The target is Cas2, a type I-E CRISPR-associated endoribonuclease from Pseudomonadota, which works with Cas1 to add new spacers to CRISPR arrays. The site is a mostly helical surface where aromatic and aliphatic side chains lie among charged ones, and the binder is a nanobody.

Target sequence: MSMTIVITRDVEDRYRGFLLSCMPELSPGVYASSNLSRGIRDRLWEVVSDWHSQLRRGSVSMIYEDKNQPSGLMVESVGAPAREIVDFDGFYVSLKRN

Starting nanobody: DVQLVESGGGLVQPGGSLRLSCAYSGSTSSIRTMDWYRQAPGKERELVAGIMYDPRTGADSTNYADSVKGRFTISRDSAKNTVYLQMNSLKPEDTAVYYCNAQTLDPRDYRRYWGQGTQVTVSS

Predicted complex (target, then binder):
């Protein structure tokens, strides 16, 4: 029932081949599915983040709905600076963390 | 489950060649990737080469670590249930235990499988 999005940038071709087995590519490097279970989502992230730790090129982000987050979104990333979403006077803004 | 058996390691002079084999058996229909890793003494295990069926092209997709590009070739023979690593122009820095790795993506049972490894030693 919830949307999962994976965004890749400048990564090896194996990411595309792997993600396409589970998610359609909606535009170059952008994959989305509304029917991934939490278990499959977590496993997909485990695999791609492990690959990134070995291959060390480009970036991968996974975004999914999470009502417990200020924006309603959870963002997981490798190869990009960490971000924190905060409520600033009624607006959600993204802050770069160290 | 899935069983992986590596073979083909040994001692070779710099500039030499070896071909490693990884025979796989068992419940293999769910395997999504087949990779070679290596671990040298005192170093972390590192991915060397990988092969995966690419649904976009209908062919296998391969990846290589920068340190082995142009020297190593990964391939698969589905009829023999075997993945190969052809290693050419070997250097002392390639000395390591080489491990075969397979990964599945099953909605209820995600797993990684490892072989026991095969030693490759490049020395004059």
């Amino acid at each position: 029932m919830s949307m999962t999005i994976v965004i890749t940038r400048d990564v090896e071709d194996r990411y595309r081949g792997f993600l396409l087995s589970c998610m359609p590519e909606l535009s170059p490097g952008v994959y989305a599915s509304s029917n991934l279970s939490r278990g499959i989502r977590d496993r997909l992230w485990e695999v791609v983040s492990d690959w990134h730790s070995q291959l060390r090129r480009g970036s991968v982000s996974m975004i999914y709905e999470d009502k417990n987050q200020p924006s309603g979104l959870m963002v997981e990333s490798v190869g990009a600076p960490a971000r924190e979403i905060v409520d600033f006077d009624g607006f959600y803004v993204s802050l770069k963390r160290n | 489950d899935v069983q992986l058996v590596e073979s083909g390691g040994g001692l070779v002079q710099p500039g030499g060649s070896l071909r490693l084999s990884c025979a796989y058996s068992g419940s293999t229909s769910s395997i999504r990737t087949m990779d070679w890793y290596r671990q040298a003494p005192g170093k972390e295990r590192e991915l060397v080469a990988g092969i995966m069926y690419d649904p976009r092209t209908g062919a296998d997709s391969t990846n290589y670590a920068d340190s082995v590009k142009g020297r190593f070739t990964i391939s698969r023979d589905s009829a023999k249930n075997t993945v190969y690593l052809q290693m050419n122009s070997l250097k002392p820095e390639d000395t390591a235990v080489y491990y075969c790795n397979a990964q599945t993506l099953d909605p209820r049972d995600y797993r990684r499988y490892w072989g026991q490894g095969t030693q490759v030693t490049v020395s004059s």

Numbering is sequential along each chain and follows no antibody scheme. Every structure and every change in binding described here comes from computation, not measurement.

In the starting model, CDR3 covers a largely hydrophobic patch on Cas2: the nanobody's Leu105 lies against Phe18, Cys22 and Leu44, its Pro107 against Ile40, and its Tyr110 against Arg43 and Val47. Elsewhere, Thr33 meets the target's Trp51, and Met52 meets the target's Gly17 and Phe18. Salt bridges run from the nanobody's Asp35 and Arg112 to Cas2 Arg14 and Asp50, respectively.

The first candidate carries P107R in CDR3, and the predicted effect is strongly negative. Proline rests on the target's Ile40, whereas the arginine variant cannot be placed reliably on Cas2. A long, charged side chain probably suits this nonpolar spot badly. The starting design remains the running best.

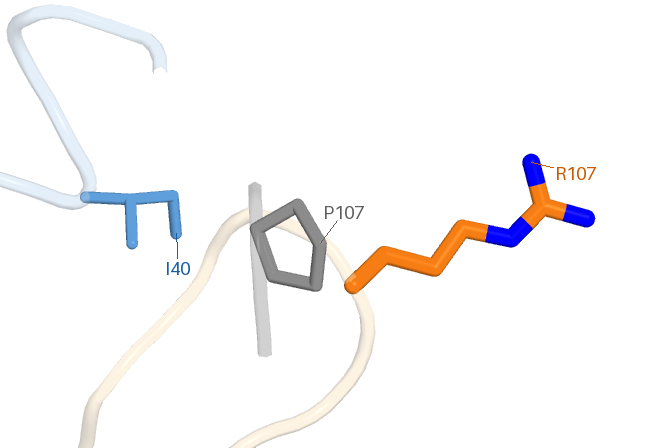
P107R overlaid on the earlier design's pose near Cas2 Ile40, with the old side chain in gray, the new one in orange and the target in blue. Only one of the repeated predictions is pictured each time, with dashes for its possible hydrogen bonds; the description keeps to bonds found in a majority of the models.

D54E/L105I, spanning CDR2 and CDR3, leaves predicted binding about the same. The nanobody's Asp54 has no steady partner, and glutamate only grazes the target's Gly17. Isoleucine keeps leucine's contact with Cas2 Phe18 but gives up Cys22 and Leu44. Meanwhile, the nanobody's Asn63 reaches Cas2 Leu55, its Gln103 hydrogen-bonds to Trp51, and its Arg56 parts from the like-charged Arg16. Gains and losses may cancel, and neither substitution is kept.

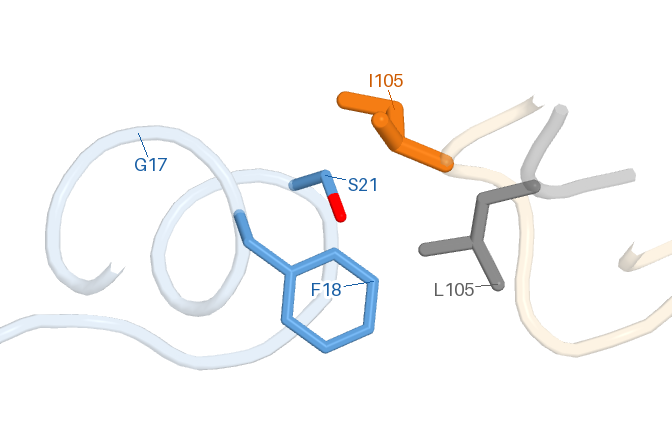
L105I with Cas2 Gly17, Phe18 and Ser21, the old binder overlaid on the new pose.

With M52T/L105G, in the same two loops, the nanobody is a better predicted binder. Position 52 trades the target's Gly17 and Phe18 for Arg14. Glycine sheds leucine's hydrophobic contacts, but its backbone forms a hydrogen bond to Cas2 Ser21. The nanobody's Ser61 also gains a hydrogen bond to the target's Asp13, and its Gln103 settles against Trp51. Smaller side chains may let the loops seat more closely, although the two contributions cannot be separated. This becomes the running best.

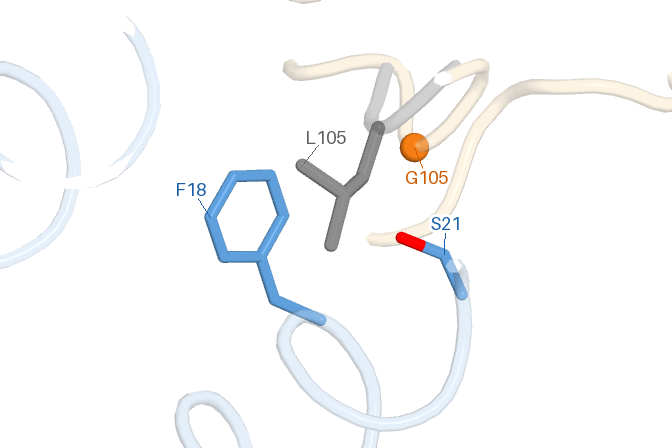
L105G with Cas2 Phe18 and Ser21, the old binder overlaid on the new pose.

R32E/P107S, in CDR1 and CDR3, gives a much poorer predicted binder. In the running best, Arg32 only brushes the target's Gly17 and Ser21, while Pro107 sits on Cys22 and Ile40. The variant has no dependable bound arrangement. Either the charge reversal or the loss of proline's nonpolar ring could be responsible, and both substitutions are dropped.

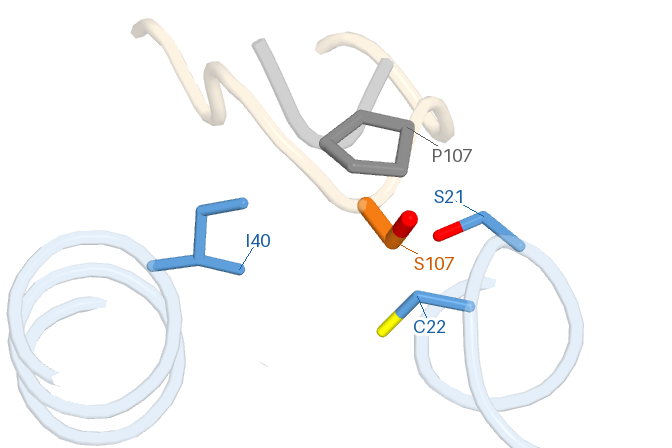
P107S overlaid on the earlier design's pose, with Cas2 Ser21, Cys22 and Ile40.

P107N, made alone, has a large negative predicted effect. Proline's contacts with Cas2 Cys22 and Ile40 give way to a complex too uncertain to interpret. Asparagine is neutral and much shorter than arginine, so polarity seems a likelier shared problem than charge or length. Proline stays.

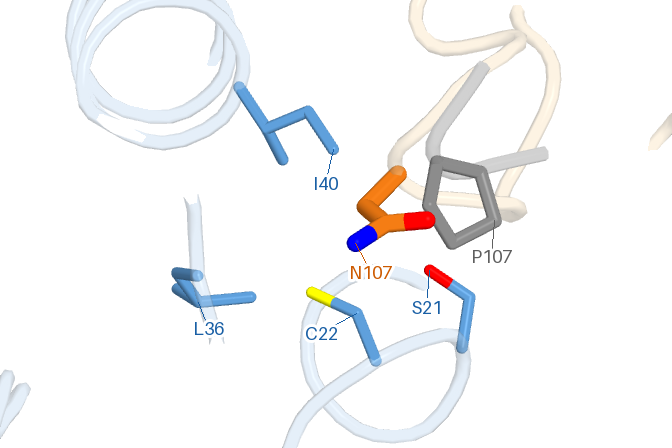
P107N overlaid on the earlier design's pose, with Cas2 Ser21, Cys22, Leu36 and Ile40.

For G105T in CDR3, the predicted effect is positive. Glycine and threonine make the same backbone hydrogen bond to the target's Ser21, so the contacts do not explain the gain. One possibility is that the branched side chain restrains a loop that glycine leaves flexible. Thr105 joins Thr52 in the running best.

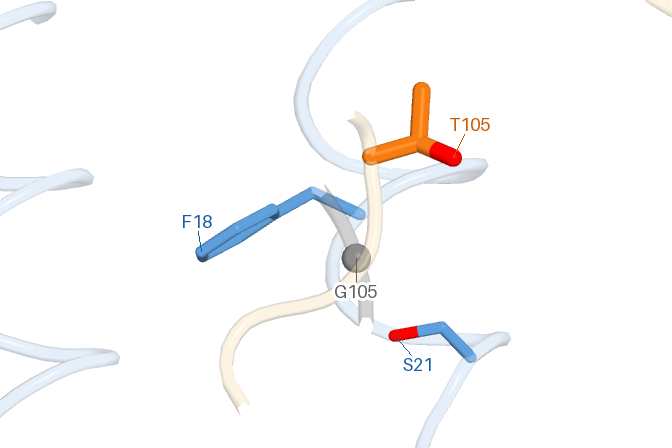
G105T beside Cas2 Phe18 and Ser21.

G50D in CDR2 makes a far poorer predicted binder and is set aside. The nanobody's Gly50 lies just within reach of Cas2 Arg14, and with aspartate there the model finds no convincing placement. An acid beside an arginine looks attractive, but there may be too little room, and the nanobody's Asp35 already supplies a countercharge.

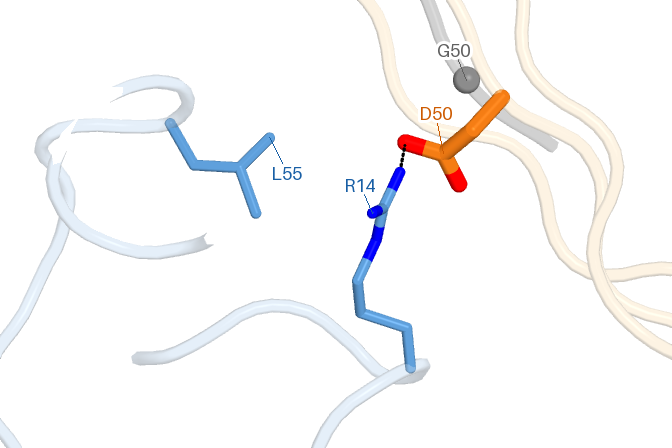
G50D with Cas2 Arg14 and Leu55.

The candidate with P107Y shows essentially no change in predicted binding. In the current running best, Pro107 contacts the target's Phe18, Cys22 and Leu44, and tyrosine retains only Cys22. Set against arginine and asparagine, this suggests that a ring with a broad nonpolar face can stand in for proline. The substitution is not carried forward.

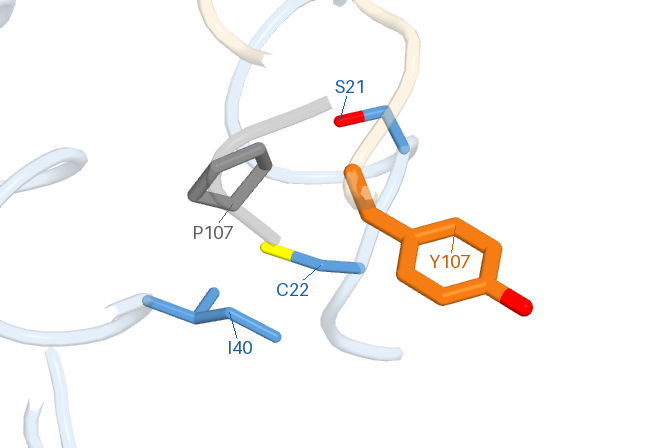
P107Y with Cas2 Ser21, Cys22 and Ile40, the old binder overlaid on the new pose.

T33I in CDR1 yields a better predicted binder. Threonine by now only skims the target's Arg14, whereas isoleucine presses against both Arg14 and Trp51. Replacing the hydroxyl with a larger hydrocarbon group plausibly fills space between the arginine's aliphatic stem and the indole ring. The running best takes on Ile33.

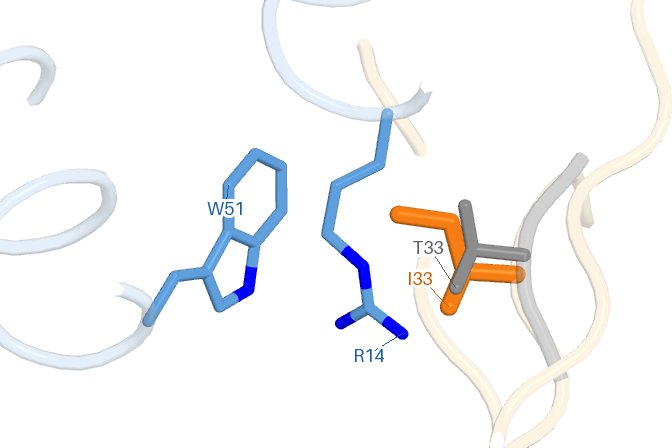
T33I with Cas2 Arg14 and Trp51.

The predicted effect of D35L, also in CDR1, is strongly negative. Aspartate forms a salt bridge with Cas2 Arg14, and the leucine variant has no trustworthy binding mode. Leucine is similarly branched but uncharged, which points to the charge pairing as the important feature. Asp35 is retained.

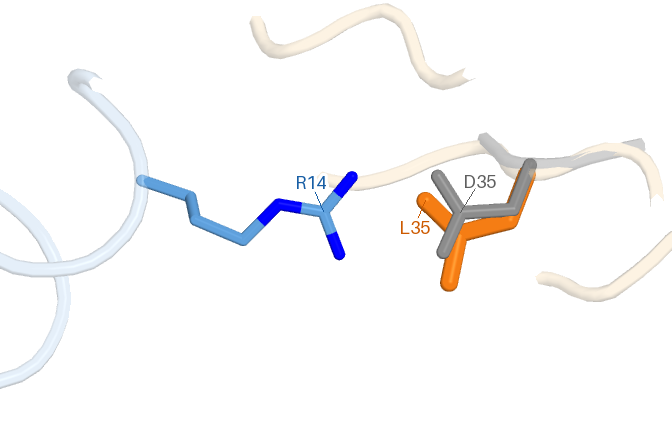
D35L overlaid on the earlier design's pose, with Cas2 Arg14.

Y110F removes a hydroxyl from CDR3 and produces a much poorer predicted binder. Tyrosine lies on the target's Arg43 and Val47. With phenylalanine the pose shifts, and the residue contacts Phe18, Cys22, Arg43 and Leu44, adding a backbone hydrogen bond to Arg43. The nanobody's Pro107, however, loses Phe18 and Leu44, its Gln103 exchanges a hydrogen bond to Trp51 for packing on Val47 and Trp51, and its Arg56 comes against Cas2 Arg16. The more hydrophobic ring appears to move into the patch at its neighbours' expense, so richer contacts at one residue can mislead. Tyr110 stays.

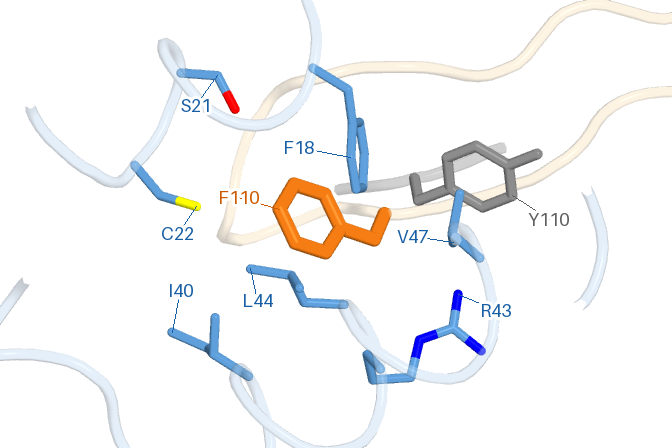
Y110F among Cas2 Phe18, Ser21, Cys22, Ile40, Arg43, Leu44 and Val47.

Q103D in CDR3 has a negative predicted effect. Glutamine hydrogen-bonds to the target's Trp51, while aspartate makes only glancing contact with it. The shorter side chain probably cannot reach the indole nitrogen, and the running best is unchanged.

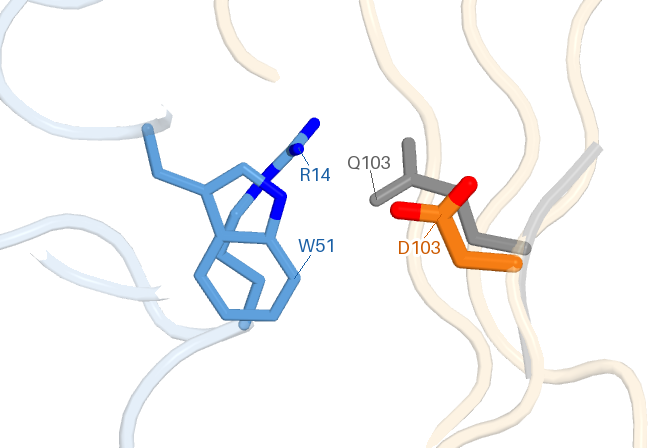
Q103D with Cas2 Arg14 and Trp51.

With D54Q in CDR2, the candidate is a poorer predicted binder and is not kept. A marginal contact with Cas2 Arg16 becomes an equally marginal one with Asp13, which explains little. A negative charge near Arg16 may help, an idea compatible with the neutral result for the earlier pair containing D54E.

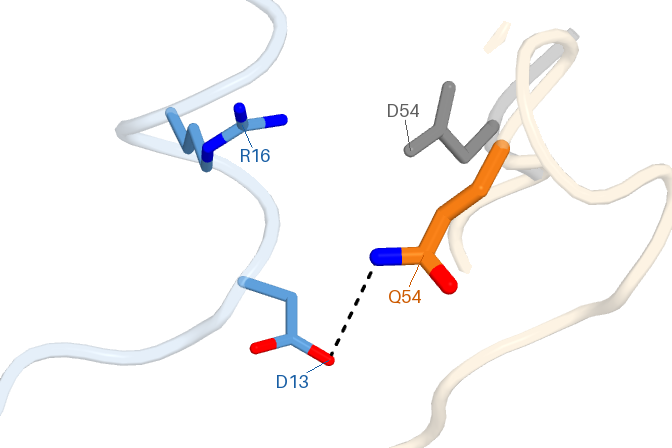
D54Q with Cas2 Asp13 and Arg16.

R108A shortens a CDR3 side chain, and the predicted effect is negative. Arginine donates a hydrogen bond to the backbone of the target's Ser21 and lies along Ile40, whereas alanine makes no lasting contact. Both the polar tip and the long stem seem useful, so Arg108 remains.

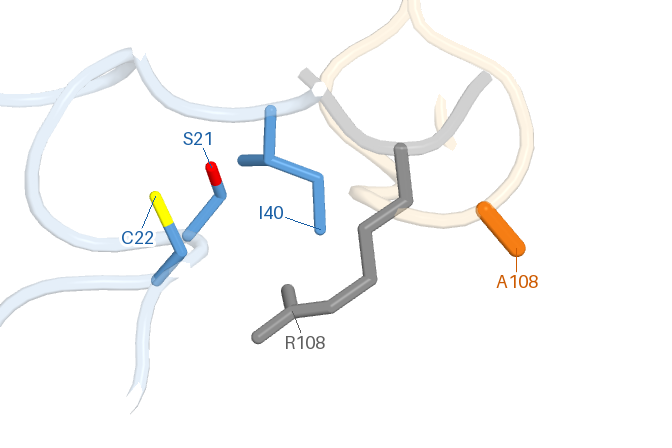
R108A with Cas2 Ser21, Cys22 and Ile40.

T105Y is roughly neutral for predicted binding. Threonine here touches Cas2 Phe18 and bonds through its backbone to Ser21. Tyrosine preserves both interactions, and also lies against the target's Arg14 and Gly17 and hydrogen-bonds to their backbones. The nanobody's Ser61 loses its bond to Asp13, perhaps offsetting these additions. The running best keeps threonine.

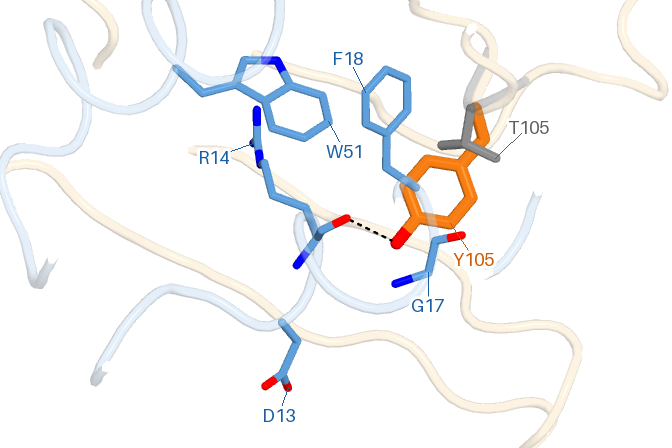
T105Y with Cas2 Asp13, Arg14, Gly17, Phe18 and Trp51.

D106S/Y110R, both in CDR3, gives a far poorer predicted binder. Asp106 has only light contact with the target's Phe18 and Ser21, while Tyr110 rests on Arg43 and Val47. After the change, no reliable complex emerges. An arginine facing Cas2 Arg43 could be repelled, but the serine may also contribute. Neither is adopted.

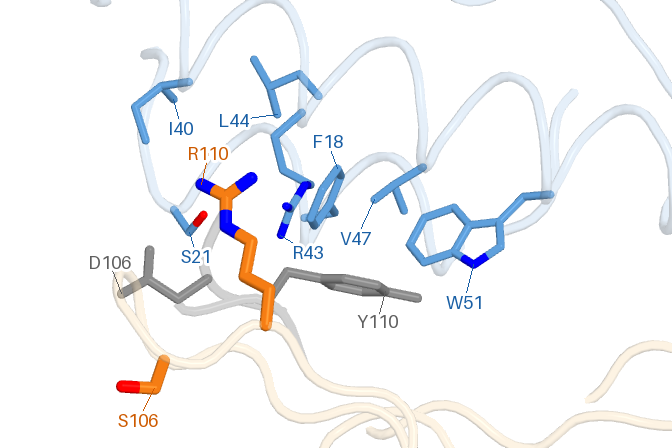
D106S/Y110R overlaid on the earlier design's pose, with Cas2 Phe18, Ser21, Ile40, Arg43, Leu44, Val47 and Trp51.

G50A adds a methyl group in CDR2, with a negative predicted effect. Like glycine, alanine only grazes Cas2 Arg14, but the nanobody's framework residue Asn63 loses its hydrogen bond to that arginine. Even a small side chain seems to disturb this crowded spot, so glycine stays.

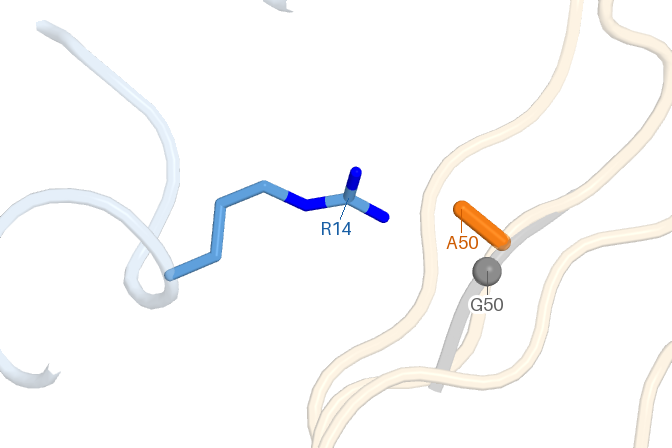
G50A beside Cas2 Arg14.

For G50L/Y110V, in CDR2 and CDR3, the predicted effect is strongly negative. Leucine adds bulk next to the target's Arg14, valine removes the ring that lies on Arg43 and Val47, and the model cannot settle on a credible placement. Other variants at both positions make either substitution a plausible cause, and the pair is discarded.

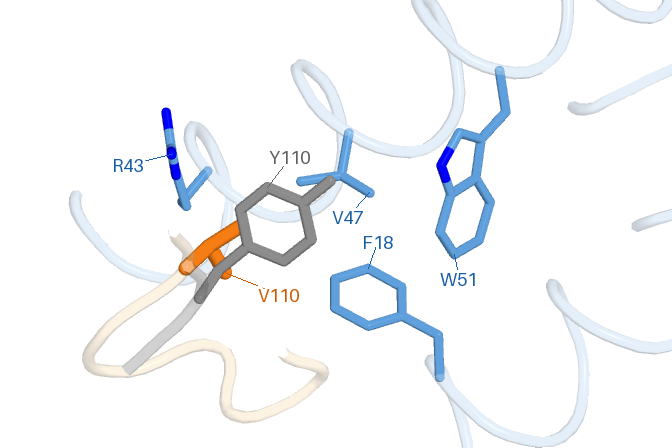
Y110V with Cas2 Phe18, Arg43, Val47 and Trp51.

The best design overall carries T33I/M52T/L105T relative to the start. It is a far better predicted binder than the starting nanobody, although confidence in its modelled interface is only moderate.

Final nanobody: DVQLVESGGGLVQPGGSLRLSCAYSGSTSSIRIMDWYRQAPGKERELVAGITYDPRTGADSTNYADSVKGRFTISRDSAKNTVYLQMNSLKPEDTAVYYCNAQTTDPRDYRRYWGQGTQVTVSS

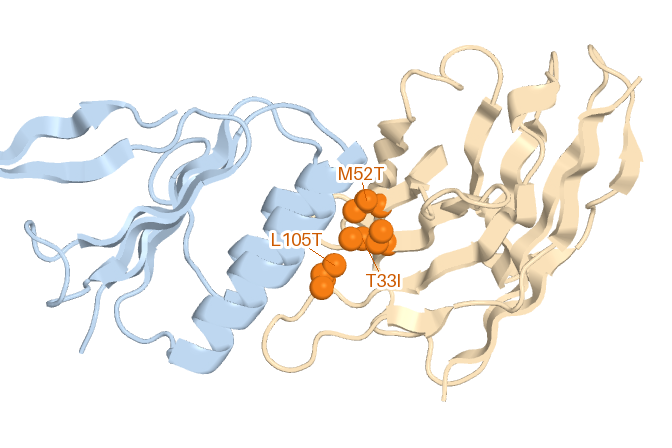
The whole final complex, with Cas2 in pale blue, the nanobody in pale orange and the side chains that differ from the start as orange spheres.

The predictions favor a binder that closely surrounds Cas2 Arg14 and Trp51. On the nanobody, that means an acid at 35 for the salt bridge, a branched hydrophobic residue at 33 touching both target residues, and glutamine at 103 to hydrogen-bond to the tryptophan. Glycine at 50 appears to leave room for the bond between Asn63 and the arginine. Thr52 also contacts Arg14, though its own contribution is never isolated.

Over the target's Phe18, Cys22, Ile40, Leu44 and Val47, the predictions favor a CDR3 with proline at 107, where tyrosine is tolerated, arginine at 108 and tyrosine at 110. Position 105 bonds to Cas2 Ser21 through its backbone, with threonine preferred to glycine and tyrosine about equal to threonine. In CDR2, aspartate is preferred to glutamine at 54. The changes to avoid, by these predictions, are adding a side chain at 50, removing the charge at 35, shortening 103 or 108, placing a strongly polar residue at 107, and replacing Tyr110, even with phenylalanine.